Engineer: The target is UPF0102 protein DEG55_04635 from Acidaminococcaceae: MLTKKEIGRRGEEIAAEFLERKGLHVVERNYYSRWGELDLVAVKPDPDDVENETWFNDDFFQKMNGDVQEQRGICVHFVEVKTRTGTDYGTPGAAVTYTKQQKLRKTALIWLQEQEQYYSDLCFDVIEVWVAGKTAKIRWLKNCF

The starting minibinder is: SLREQLDEVRRTRAAAFFSFADYAVKHLGDPDFDQEYAKFAAFVIAHRARERELKLAMGLITEEEAAEQEARLRQQ

Computed backbone of the complex, before any changes:
């Protein structure tokens, strides 16, 4: 039997792989600050600006890191991962509480200040992962708070 | 041009995120922080609304898509 911590790590790994398959790039995992923590941080170019599949190449990141005047949009997603075990897939999970939302928002601002690169938008997402043996089911609630 | 206006809105919002992040690391515990965050959030919402208007005018999104985005922003 996996511990609660091991189940949580498994869920976060699954969520990270899911985000990569959806075209996001995971840039941070398990970020900690004295004000709170972030499970996953992932970035995606604004779909209106992306013409090719190689937006994560070295030239792209160099431009984003070096020039706030860069005209292409990049959204950053702060993703809270909720991992569950069992067969109750489809049952609505508990909402992220207002107190937790405020901690996430404050911690996201701290993370952002450390990055020295600019993002045109911030999104707060929840990914719910139901783990059953070697399989998992996922629900992605984008920009839900 | 509409593209130039869109780029300017995005740059302005990005700069506001960084400016408020600098403020936040110094003031998270202040009694006025939630009020300052609310002002910052209102600024962001206004710039997101302007961006939606520009995207509509440019044909990058539909009216249905814009309405969905606007509804989500009002929940924040």
């Amino acid at each position: 039997m996996l511990t609660k911590k091991e189940i949580g790590r498994r869920g976060e790994e699954i969520a990270a792989e899911f985000l990569e398959r959806k075209g996001l790039h995971v840039v941070e995992r398990n970020y900690y600050s004295r004000w709170g923590e972030l499970d996953l941080v992932a970035v995606k170019p604004d779909p209106d600006d992306v013409e090719n599949e190689t937006w994560f190449n070295d030239d792209f990141f160099q431009k984003m890191n070096g020039d706030v005047q860069e005209q292409r949009g990049i959204c950053v997603h702060f993703v809270e991962v909720k991992t569950r075990t069992g067969t109750d897939y489809g049952t609505p999970g508990a909402a992220v509480t207002y107190t937790k939302q405020q901690k996430l928002r404050k911690t996201a601002l701290i993370w952002l200040q450390e990055q020295e690169q600019y993002y045109s938008d911030l999104c707060f997402d929840v990914i719910e992962v139901w783990v059953a043996g070697k399989t998992a089911k996922i629900r992605w609630l984008k920009n839900c708070f | 041009s509409l593209r130039e206006q869109l780029d300017e809105v995005r740059r302005t919002r990005a700069a506001a995120f960084f400016s408020f992040a600098d403020y936040a690391v110094k003031h998270l515990g202040d009694p006025d922080f939630d009020q300052e965050y609310a002002k910052f959030a209102a600024f962001v919402i206004a710039h997101r609304a302007r961006e939606r208007e520009l995207k509509l005018a440019m044909g990058l999104i539909t009216e249905e898509e814009a309405a969905e985005q606007e509804a989500r922003l009002r929940q924040q």

Analyst: All structures and outcomes here are computed predictions, not measurements.

Engineer: Consider Ala14→Asn in the binder. Does it raise, lower, or preserve binding?

Analyst: It lowers predicted binding. Ala14, in helix 1, rests against target Tyr118. The variant cannot be placed reliably, so crowding by the larger, polar asparagine is only a guess.

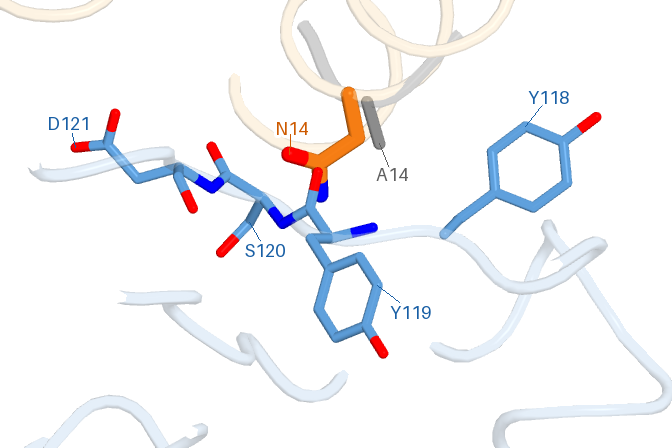
Ala14→Asn overlaid on the earlier pose near target Tyr118 and Ser120, with the old side chain gray, the new one orange and target residues blue. Only one of the repeated predictions is pictured each time, with dashes for its possible hydrogen bonds; some don't hold up in repeat predictions, and the text doesn't count them.

Engineer: Can you tell me whether Leu28→Ile improves or worsens binding?

Analyst: Neither; the prediction looks neutral. This loop residue keeps target Trp35 and Lys106 but loses Ile110, suggesting that contact is dispensable. Leucine stays.

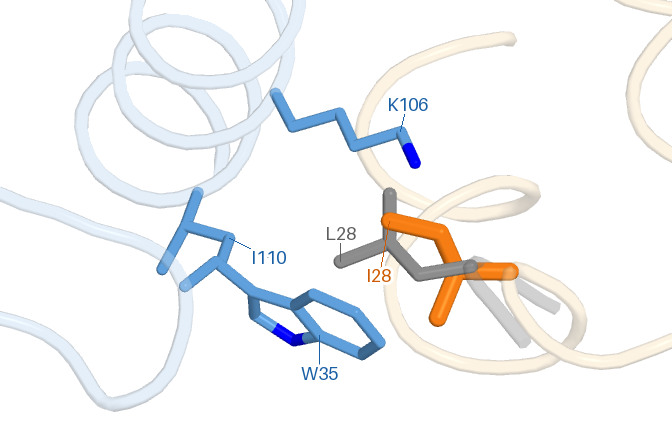
Leu28→Ile beside target Trp35, Lys106 and Ile110.

Engineer: Does the Arg11→Lys variant bind less or more avidly than the running best?

Analyst: About equally, as modelled. Arginine in helix 1 lies against target Gln69, while lysine, also positive, only grazes Glu70.

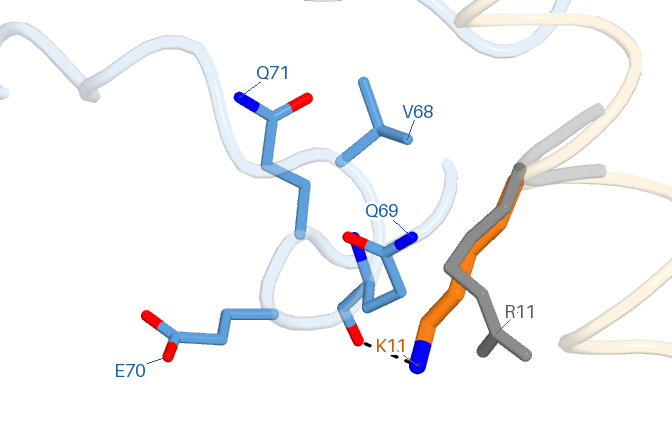
Arg11→Lys near target Gln69 and Glu70.

Engineer: I'm tempted to drop Arg11→Gln. Would that mean missing a better binder?

Analyst: No, it is predicted to bind about the same. Glutamine brushes target Val68 and Gln71. Binder Arg10 loses its salt bridge to target Asp48, and binder Val25 leaves target Ile110. Charge at position 11 seems unimportant, and the start remains the running best.

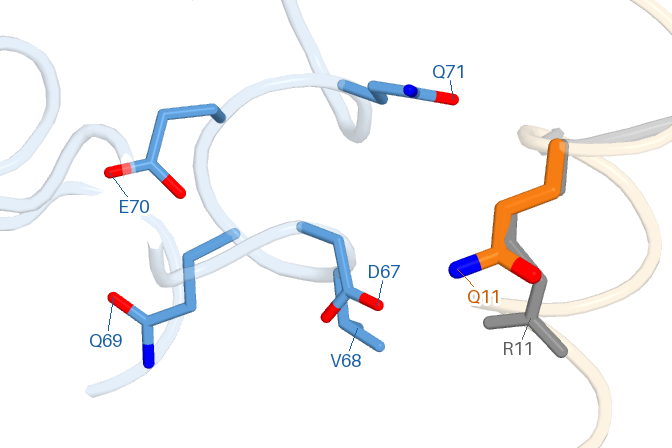
Arg11→Gln near target Val68, Gln69 and Gln71.

Engineer: What happens to binding if we go with Phe18→Arg?

Analyst: It improves greatly in the prediction, giving a new running best. Phenylalanine in helix 1 leans on target Gln117 and Tyr118. Arginine keeps Tyr118 and hydrogen-bonds to the target backbone at Gln113, Gln115, Glu116 and Gln117. Its guanidinium group probably suits the carbonyls exposed where the target helix ends. Meanwhile, binder Arg10 gains target Gly73 and loses its Asp48 salt bridge.

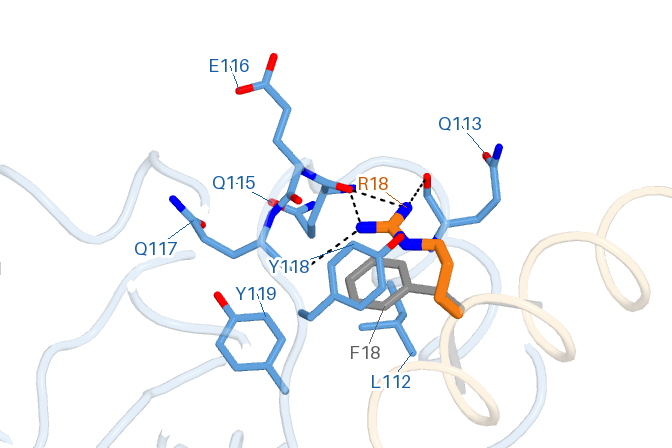
Phe18→Arg with target Gln113, Gln115, Glu116, Gln117 and Tyr118.

Engineer: Consider Phe17→Tyr/Tyr37→Phe. Does it raise, lower, or preserve binding?

Analyst: It lowers computed binding. Phe17 in helix 1 contacts target Ser120, Asp121 and Leu122; tyrosine meets Leu112, Leu122 and Phe124 and hydrogen-bonds to Arg105. In helix 2, binder position 37 keeps target Arg105 and Leu109 and adds Gln102 and Lys106. The pose also changes, so extra contacts need not mean a better fit, and neither replacement can be blamed alone.

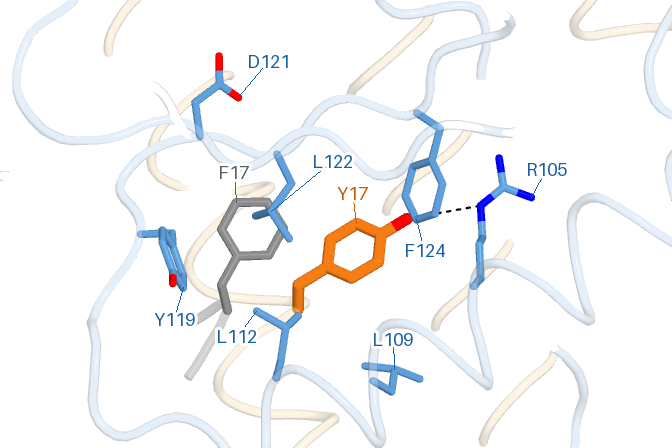
Phe17→Tyr among target Arg105, Leu112, Leu122 and Phe124.

Engineer: Can you tell me whether Arg13→Gln improves or worsens binding?

Analyst: It worsens it in the model. Either side chain reaches from helix 1 to hydrogen-bond with the backbone of target Ser120. Binder Ala21 loses target Leu109, while binder Arg10 gains target Gln71. Removing positive charge near target Asp121 may be the cost, though the contacts don't settle it.

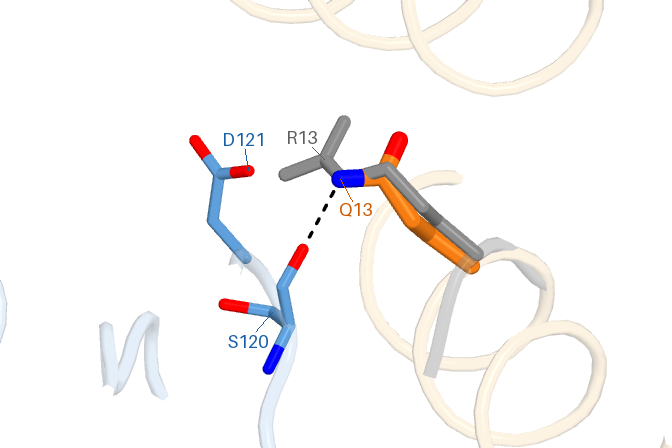
Arg13→Gln beside target Ser120 and Asp121.

Engineer: Does the Glu51→Lys variant bind less or more avidly than the running best?

Analyst: Far less avidly, by prediction. Glu51 in helix 2 sits near target Asp46, so reversing its charge looks attractive on paper. Yet the variant has no dependable pose, and the contacts leave the loss unexplained.

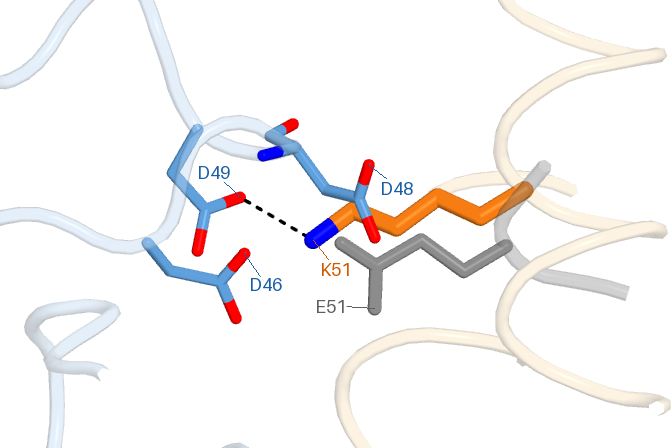
Glu51→Lys near target Asp46, Asp48 and Asp49.

Engineer: I'm tempted to drop Phe17→Ile. Would I miss a better binder?

Analyst: Yes, keep it; it is predicted to bind better and becomes the running best. Isoleucine retains target Ser120, Asp121 and Leu122 and adds Leu112. Binder Ala14 now meets target Ser120, and binder Asp34 and Leu28 gain hydrogen bonds to target Tyr98 and Lys106, respectively, though binder Arg18 loses its bond to Gln117. A compact, branched side chain may let the helix settle better than a ring does.

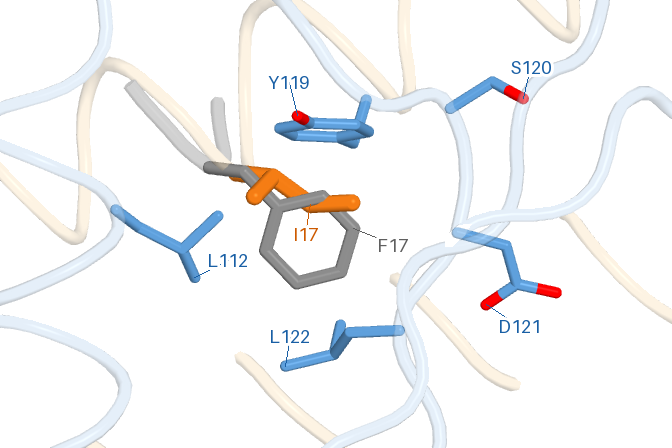
Phe17→Ile among target Leu112, Ser120, Asp121 and Leu122.

Engineer: What happens if we go with Ala15→Lys?

Analyst: Nothing really; expected binding is roughly unchanged. Both residues merely skim target Tyr118 from helix 1. Binder Val44 gains contact with target Leu122 without evident benefit, so alanine stays.

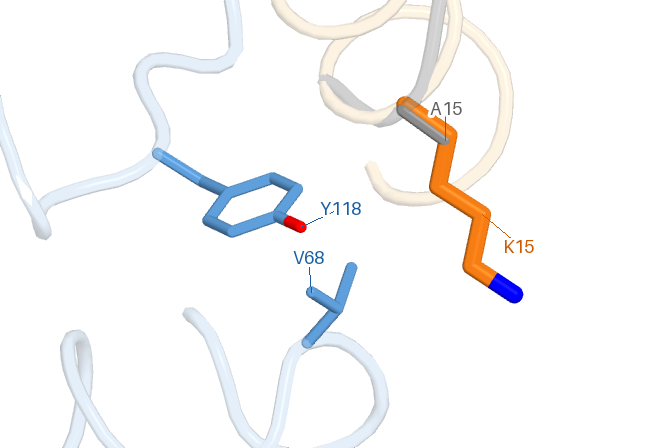
Ala15→Lys near target Val68 and Tyr118.

Engineer: Consider Leu28→Ala/Leu73→Asp. Does it raise, lower, or preserve binding?

Analyst: It raises predicted binding, and both replacements carry forward. Alanine gives up target Ile110 but keeps Trp35 and Lys106, including the backbone hydrogen bond. In helix 3, binder Leu73 has no consistent partner, whereas aspartate hydrogen-bonds to target Asn143, as binder Gln76 now does too. A polar group plausibly suits that loop, but neither replacement is tested alone.

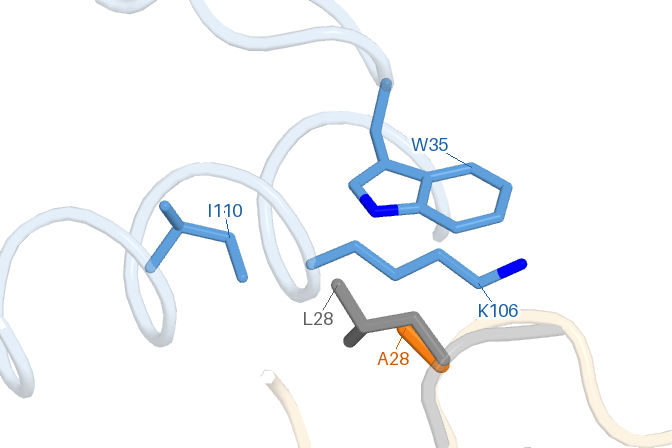
Leu28→Ala beside target Trp35, Lys106 and Ile110.

Engineer: Can you tell me whether Arg11→Gln/Ala21→Ile improves or worsens binding?

Analyst: It worsens modelled binding. Position 11 remains peripheral. Ala21 in helix 1 nestles among target Leu109, Leu112 and Gln113, and isoleucine loses Leu109. Binder Ile17 also loses target Leu112, and binder Arg18 its bonds to the Gln113 and Gln115 backbone. Since Arg11→Gln alone is neutral in the starting design, bulk at 21 is the likelier cause.

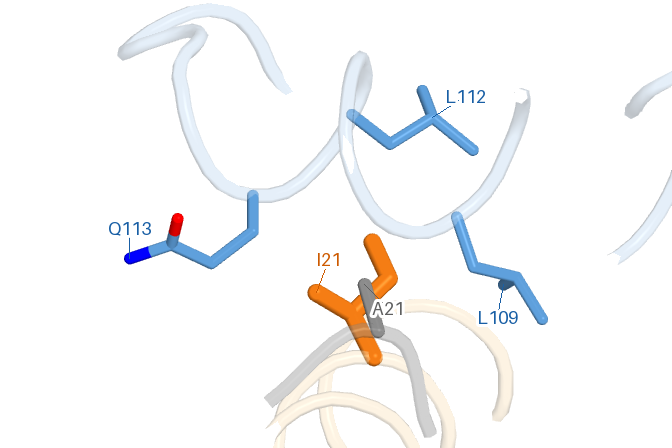
Ala21→Ile against target Leu109, Leu112 and Gln113.

Engineer: Does the Tyr37→Glu variant bind less or more avidly than the running best?

Analyst: About equally, as computed. Glutamate still touches target Arg105, without a salt bridge, but loses Leu109, and binder Asp34 loses its bond to target Tyr98. The ring appears nonessential, though tyrosine stays.

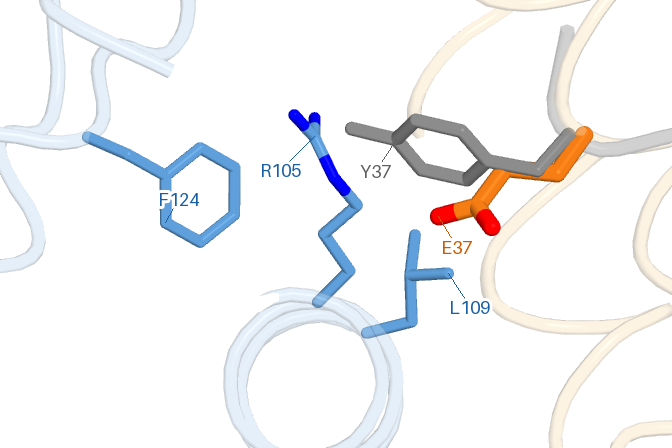
Tyr37→Glu near target Arg105 and Leu109.

Engineer: I'm tempted to drop Val25→Leu. Would I miss a better binder?

Analyst: No, predicted binding is about the same. Valine in helix 1 touches target Ile110 and Gln113; the longer leucine keeps only Gln113.

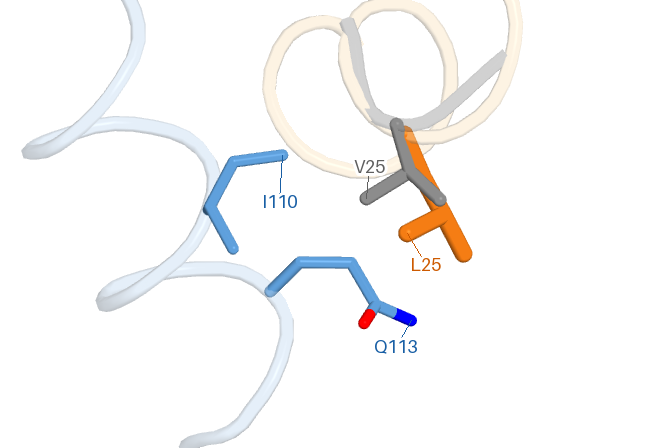
Val25→Leu beside target Ile110 and Gln113.

Engineer: What happens if we go with Arg72→Glu?

Analyst: Modelled binding is roughly unchanged. Arginine in helix 3 lies near the similarly charged target Lys142, but glutamate hardly reaches Lys142 or Asn143, perhaps explaining why the reversal brings nothing. Arginine stays.

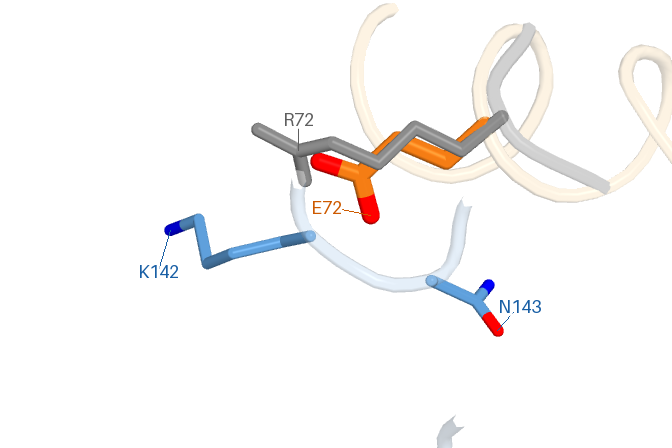
Arg72→Glu near target Lys142 and Asn143.

Engineer: Consider Gln76→Met. Does it raise, lower, or preserve binding?

Analyst: It preserves predicted binding. The binder's terminal residue trades a hydrogen bond with target Asn143 for packing against it, and keeps Phe145. The exchange seems even, so glutamine stays.

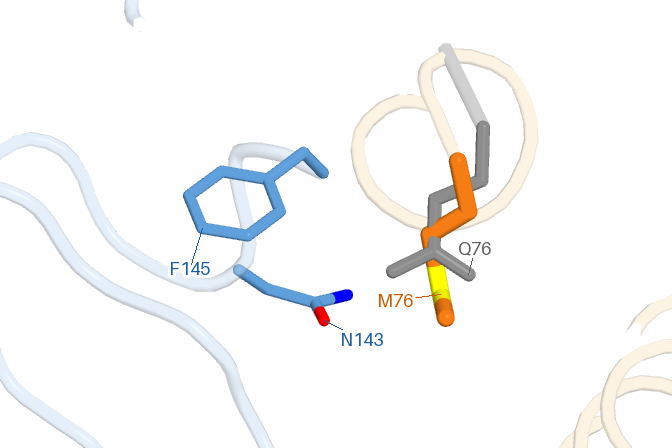
Gln76→Met beside target Asn143 and Phe145.

Engineer: Which variant ranks best overall?

Analyst: Phe17→Ile/Phe18→Arg/Leu28→Ala/Leu73→Asp, with a confident interface and predicted binding far better than the start's: SLREQLDEVRRTRAAAIRSFADYAVKHAGDPDFDQEYAKFAAFVIAHRARERELKLAMGLITEEEAAEQEARDRQQ

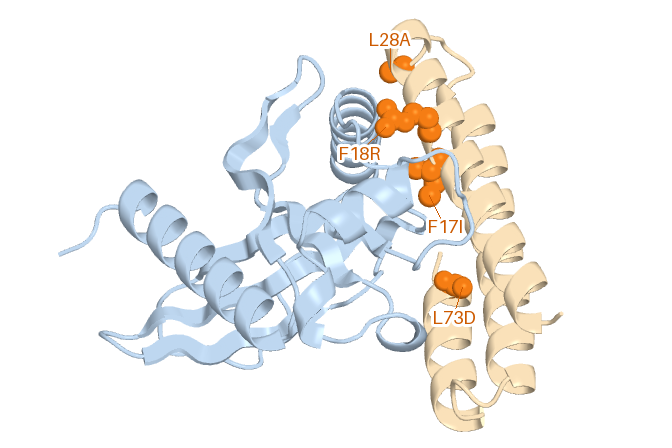
The final complex, with the target pale blue, the binder pale orange and the replaced side chains as orange spheres.

Engineer: What does this target want from a binder?

Analyst: The predictions favor arginine at binder position 18, donating hydrogen bonds to the target backbone around Gln113 to Gln117. They favor a compact hydrophobic residue at 17, against target Leu112 and Leu122, and small residues at 14 and probably 21. Binder Ala28 and Asp73 are favored as a pair.

Around these, binder Arg3, Arg10 and Lys55 pair with the target's acidic patch at Asp46, Asp48 and Asp49, and binder Arg48 with target Asp121, though no variant tests them. Binder positions 11, 15, 25, 37, 72 and 76 tolerate the single replacements tried.

The predictions disfavor asparagine at 14, glutamine at 13, the Tyr17/Phe37 combination, probably bulk at 21, and especially lysine at 51, however inviting the nearby negative charge looks.